Researcher: A helical phenylalanine stands out at this site, with another right beside it and a third a turn away. The target is scm-like with four MBT domains protein 1 isoform X1 from Stegodyphus dumicola, possibly just one domain of it.

Target sequence: MELCFSAKVNDLFKVTTVIKEISHLESNPLDWSVEEVVKYLQKTDCAPLAPLLKDQEIDGQALLMLNIANVQEYLHLKPEPAKKFCCLIKSLKIEFFTHFTV

Starting 92-residue minibinder: GEEEIIEELLEELLEKVEEEEDEDEEEIEEIIEIIEAIIELIKEMKAKGSPDNRNVIRIARSLEKIAGKIPKSVREAFNELKKAFLSLMLSQ

The predicted pose of the binder on its target:
């Protein structure tokens, strides 16, 4: 969690290198269907949000476009769940650059 | 801002790719076309002042498309561009 909020760009690049070595993403998040987004969330601390994302038909592209304002306004999340979810999305963006732009 | 830095890195990348003497001119031309398209997307974002839309996603897909094709000689410039764009994505 702290890594998502405190790292500078160069430090993030070093972190993405380490994450690449341990990442288990099998496919590009930008291509995920709603069901694939749901399956991914179910493996994380944000699993309780999976039904909500299914109801909102959030696919991979929509997931990666979400920010704190969208999450709070459209998904009606309280600040703490919203922050946790946005941290997950930032980690996913980093994994995308680690895994799929090499 | 970040868009200005990214545009500068794109222009530098384009110049380096155009200087590349690669046997596969068709592949190099494809990379050039994609870089030019990314530059236009960045200019559009600068004009609108809102980078949190489809243009960010379109650029991300374009970077993915050329990543495996970037010549070794140009890889350092490509990595600098990726770092700058990641910073932009994370600021959304």
């Amino acid at each position: 969690m702290e890594l998502c909020f405190s790292a500078k760009v160069n430090d993030l690049f070093k972190v993405t290198t380490v994450i690449k070595e341990i990442s288990h993403l099998e496919s590009n998040p930008l291509d995920w269907s709603v069901e694939e987004v749901v399956k991914y969330l179910q493996k994380t601390d944000c699993a309780p949000l999976a039904p909500l994302l299914k109801d909102q038909e959030i696919d991979g592209q929509a997931l990666l476009m979400l920010n704190i304002a969208n999450v709070q306004e459209y998904l009606h999340l309280k600040p703490e769940p919203a922050k946790k979810f946005c941290c997950l999305i930032k980690s996913l963006k980093i994994e995308f650059f680690t895994h799929f732009t090499v | 801002g970040e868009e200005e830095i990214i545009e500068e890195l794109l222009e530098e990348l384009l110049e380096k790719v155009e200087e590349e003497e690669d046997e596969d001119e068709e592949e190099i031309e494809e990379i050039i076309e994609i870089i030019e398209a990314i530059i236009e997307l960045i200019k559009e974002m600068k004009a609108k002042g809102s980078p949190d839309n489809r243009n960010v996603i379109r650029i991300a897909r374009s970077l993915e498309k050329i990543a495996g094709k970037i010549p070794k000689s140009v890889r350092e410039a490509f990595n600098e561009l990726k770092k700058a764009f990641l910073s932009l994505m994370l600021s959304q």

Modeller: That residue is the target's Phe97, alongside Phe96 and Phe100, and the binder meets the site with helices 3 and 4. Every structure and outcome here comes from computation, not from an assay.

Researcher: How does a candidate with S62A and L86Q stack up against the starting design?

Modeller: Behind it, in the prediction, and with no reliable pose. The binder's Ser62, in helix 3, has no steady target contact, while its Leu86, in helix 4, lies against the target's Ile94 and Phe97. Either substitution could be responsible. The start remains the current lead.

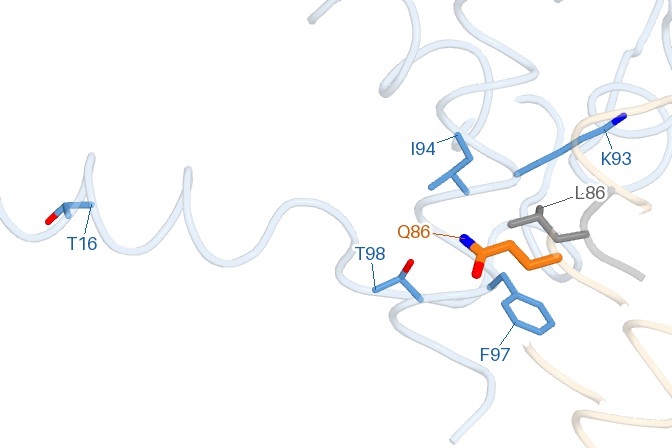
L86Q near the target's Ile94 and Phe97, with the old side chain gray, the new one orange and target residues blue. Only one of the repeated predictions is pictured each time, with dashes for its possible hydrogen bonds; some don't hold up in repeat predictions, and the text doesn't count them.

Researcher: What happens to binding with E4Q and E64V?

Modeller: It is predicted to improve, making this the current lead. In helix 3, Glu64 hydrogen-bonds to the target's Asn28, whereas valine settles against its Phe96 and Phe100. Elsewhere, the binder's Arg61 gains a hydrogen bond to the target's Gln61. A nonpolar side chain plausibly suits those rings better than a charged one, though E4Q, off the interface in helix 1, may contribute.

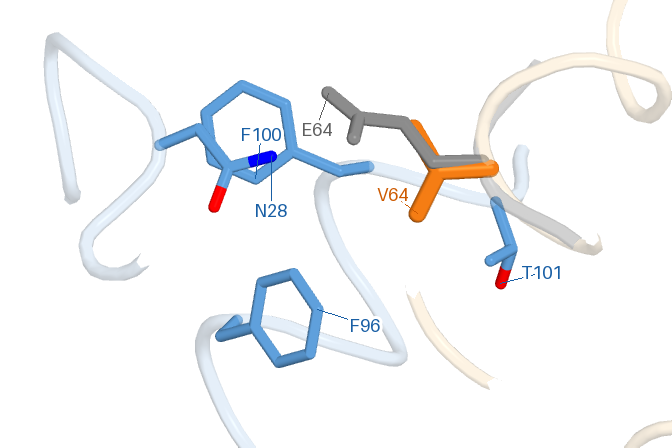
E64V with the target's Asn28, Phe96 and Phe100.

Researcher: Is it true that F78Y and K82R would leave binding unaffected?

Modeller: No, predicted binding rises, and both helix 4 substitutions carry forward. Phe78 only grazes the target's Thr101, but tyrosine rests on it and hydrogen-bonds to its backbone. Arg82 keeps lysine's contacts, adds hydrogen bonds to the target's Phe97 backbone and Thr101, and reaches Val102. Extra hydrogen-bond donors may suit the backbone exposed where the target's helix ends.

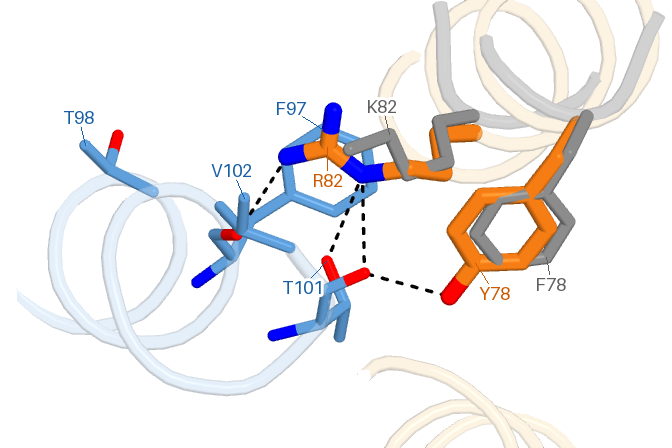
K82R and F78Y beside the target's Phe97, Thr101 and Val102.

Researcher: Do R61W and F85Y hurt binding?

Modeller: Yes, badly in the model, so neither is kept. Arg61, in helix 3, makes a salt bridge with the target's Asp31 and hydrogen bonds to its Gln61 and Leu30 backbone. Tryptophan merely leans on Leu30 and Gln61, and the pose shifts. Tyr85, in helix 4, touches the target's Phe97 more than phenylalanine does, so the lost polar network is the likelier cause.

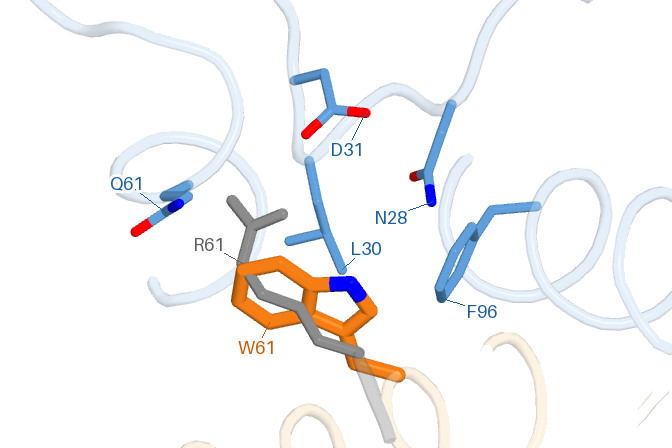
R61W among the target's Leu30, Asp31 and Gln61.

Researcher: What is your verdict on A60W with A67V: help, hindrance or neither?

Modeller: A large predicted hindrance, and the current lead stands. Both are in helix 3. Ala60 touches the target's Phe96, and tryptophan also reaches Leu30, Leu64, Lys93 and Phe97. Val67 keeps alanine's contacts with the target's Thr101 and Val102. However, the binder's Arg82 and Met89 lose hydrogen bonds involving backbone atoms, so the added bulk may disturb the fit of helix 4.

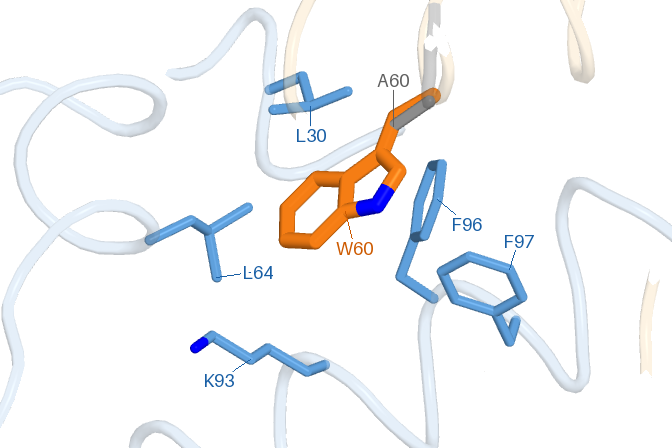
A60W amid the target's Leu30, Leu64, Lys93, Phe96 and Phe97.

Researcher: Does the binder do better with I38M and L86Q?

Modeller: Yes, predicted binding is better, and this becomes the current lead. Position 38, in helix 2, stays off the target, and Gln86 lies against the target's Phe97 as leucine does. Arg82 actually loses its hydrogen bonds to Thr101 and its contact with Val102, so the contacts don't explain the gain. The earlier setback with L86Q may reflect S62A or the different background.

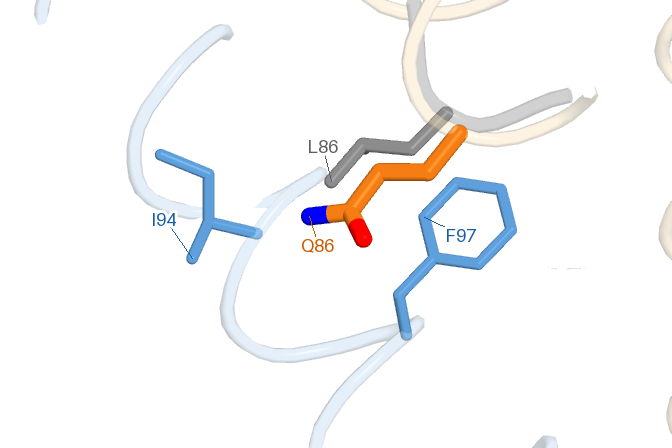
L86Q beside the target's Ile94 and Phe97.

Researcher: How does R54M with Y78K compare with the current lead?

Modeller: Far behind in predicted binding, with no dependable pose, so both are dropped. Arg54, in helix 3, only brushes the target's Met65. Lysine at 78 removes the ring and hydroxyl that engage the target's Thr101, which seems the greater loss.

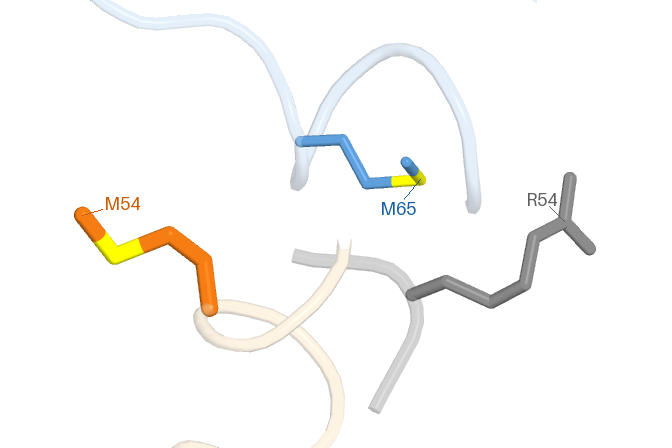
R54M near the target's Met65, with the variant laid onto the earlier design's pose.

Researcher: What happens when the binder carries N53P and K83D?

Modeller: Predicted binding improves, and both join the current lead. Asn53 touches the target's Met65 and hydrogen-bonds to its backbone, while proline keeps only the packing. Proline may steady the start of helix 3, but that is an inference. K83D, in helix 4, changes charge without steady target contact and could matter too.

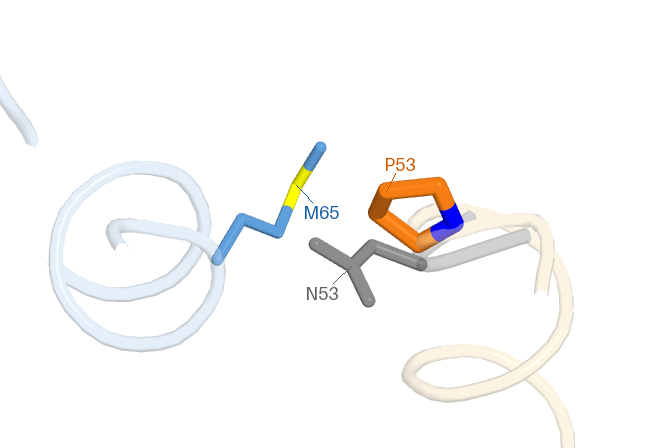
N53P against the target's Met65.

Researcher: Would E20D and A37R leave binding unaffected?

Modeller: Yes, essentially, according to the prediction. Position 20 is in a loop and 37 in helix 2, and neither engages the target before or after. The current lead stays.

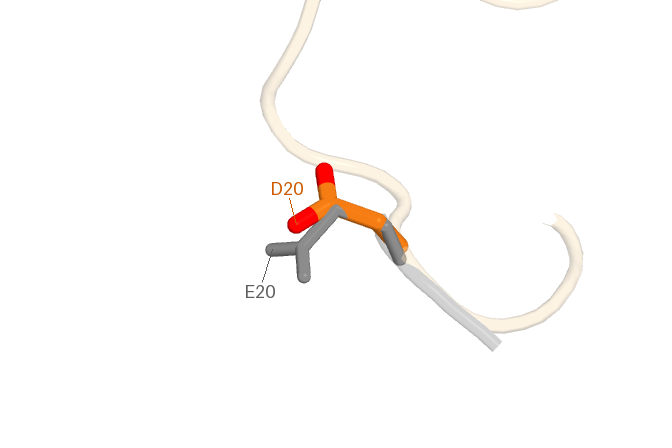
E20D, with no target residue close enough to draw.

Researcher: Is binding hurt by I57Y with R61W?

Modeller: Yes, the predicted loss is large and the pose uncertain, so neither stays. Ile57, in helix 3, nestles among the target's Leu30, Gln61 and Met65, where tyrosine may be too bulky. Tryptophan again removes the charge that pairs with the target's Asp31, which might be damaging enough alone.

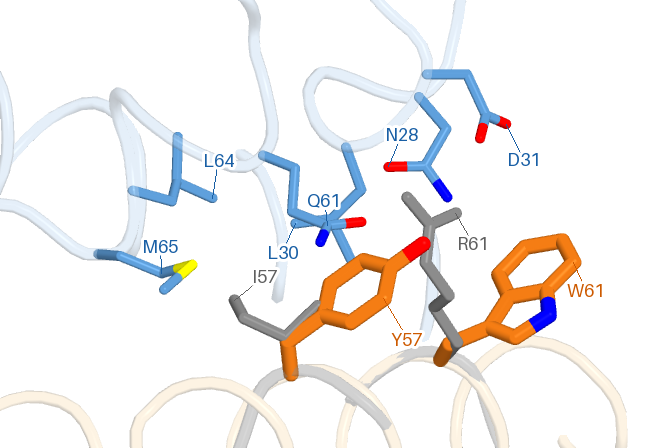
I57Y and R61W near the target's Leu30, Asp31, Gln61 and Met65, laid onto the earlier design's pose.

Researcher: Are E18Q and E20D a help, a hindrance or neither?

Modeller: Neither, in the model. Removing a charge in helix 1 and shortening an acidic loop residue both happen away from the target. Neither is adopted.

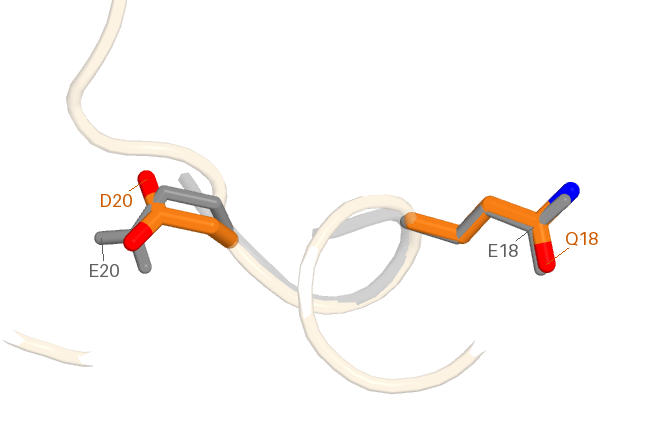
E18Q and E20D, with no target residue near enough to show.

Researcher: Is binding better with F85I and Q86N?

Modeller: No, it is predicted to be much worse, so the current lead holds. Both helix 4 positions still touch the target's Phe97, so the contacts alone don't account for it. The smaller side chains may cover that ring less well, and asparagine is less suited to a helix than glutamine.

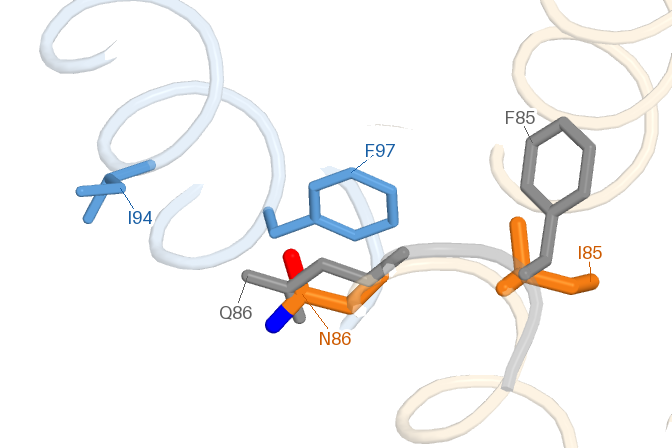
Q86N and F85I by the target's Ile94 and Phe97.

Researcher: Where does a candidate with I31V and E36R stand?

Modeller: Roughly level in predicted binding, and it is not carried forward. One substitution trims a side chain and the other reverses a charge, but both lie in helix 2 without steady target contact.

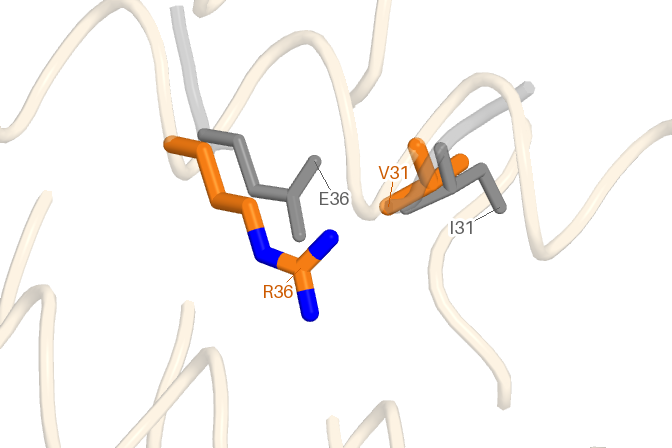
I31V and E36R, with no target residue within drawing range.

Researcher: What do V64N and Q86N do to binding?

Modeller: It deteriorates sharply in the prediction, with no trustworthy pose, and both are discarded. Asparagine replaces the valine facing the target's Phe96 and Phe100, which fits the idea that this patch prefers a nonpolar partner. But Q86N, beside the target's Phe97, featured in another large loss and may share the blame.

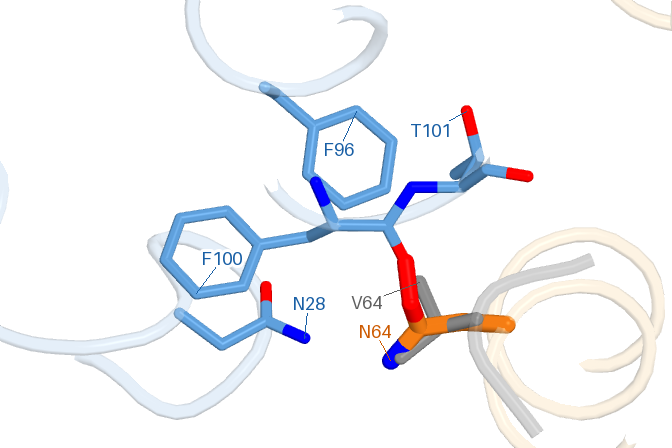
V64N near the target's Asn28, Phe96 and Phe100.

Researcher: Is it true that R82T and M89D would make no difference?

Modeller: No, predicted binding drops steeply and the model cannot place the binder with confidence. In helix 4, Arg82 rests on the target's Thr101, while Met89 lies across its Lys93 and Phe97, with a backbone hydrogen bond to Lys93. Threonine may fall short, and aspartate would bring charge to an aromatic surface. Neither is kept.

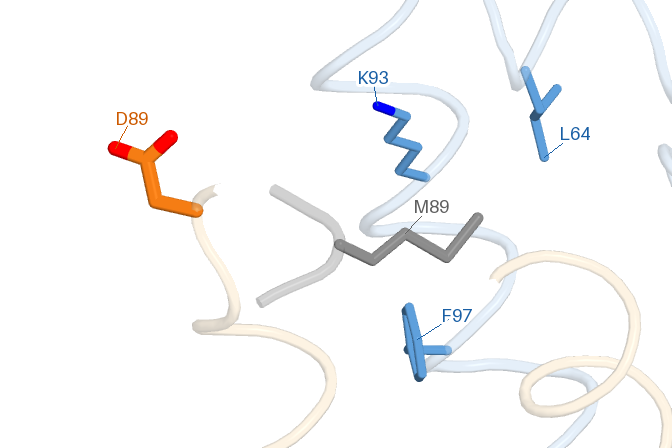
M89D near the target's Leu64, Lys93 and Phe97, laid onto the earlier design's pose.

Researcher: Do E19Q and R54S hurt?

Modeller: No, predicted binding is essentially unchanged, and the current lead stays. Position 19, in helix 1, is off the interface. Arg54 skims the target's Gln61 and Met65, and serine skims only Met65. Arginine seems dispensable here, which points toward Y78K in the earlier loss, without proving it.

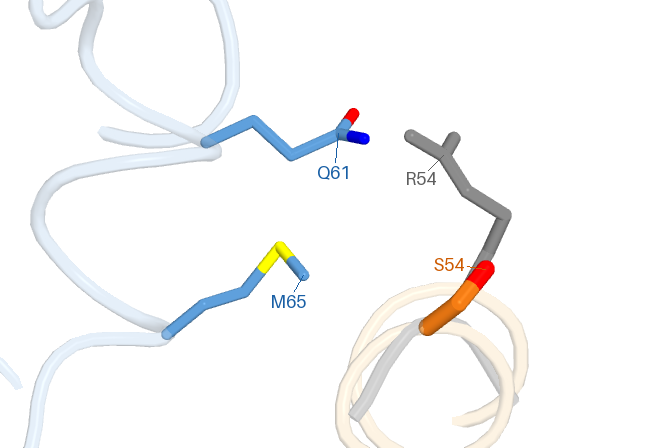
R54S near the target's Gln61 and Met65.

Researcher: Which design comes out best overall?

Modeller: The one carrying E4Q, I38M, N53P, E64V, F78Y, K82R, K83D and L86Q. Its predicted binding is far better than the start's, with a confidently modelled interface.

Final sequence: GEEQIIEELLEELLEKVEEEEDEDEEEIEEIIEIIEAMIELIKEMKAKGSPDPRNVIRIARSLVKIAGKIPKSVREAYNELRDAFQSLMLSQ

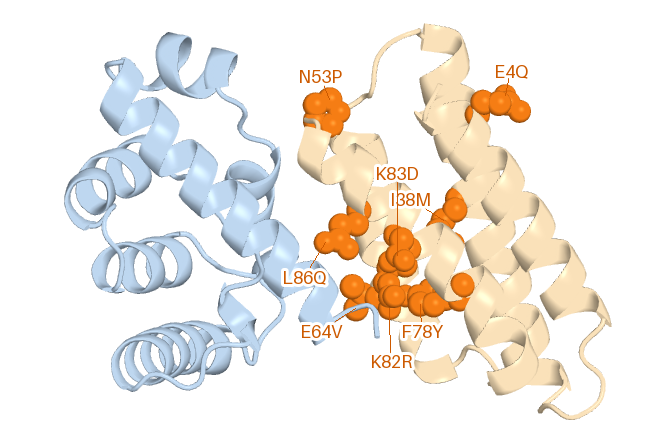
The final complex, with the target pale blue, the binder pale orange and side chains that differ from the start as orange spheres.

Researcher: What does this target want from a binder?

Modeller: Substitutions came in pairs, so individual preferences are inferred. On helix 3, the predictions favor compact nonpolar side chains: Pro53 and Ile57 against the target's Met65, and Ala60 and Val64 against its Phe96, with valine also reaching Phe100. They also favor Arg61, to pair with the target's Asp31.

On helix 4, they favor Tyr78 for its ring and hydroxyl and Arg82 for its reach, both at the target's Thr101. Phe85, Gln86 and Met89 cover the target's Phe97, and Leu90 meets its Lys93 and Ile94.

They argue against large aromatics at binder positions 57, 60 and 61, a charged or polar residue at 64, lysine at 78, and shorter side chains at 82, 85, 86 and 89.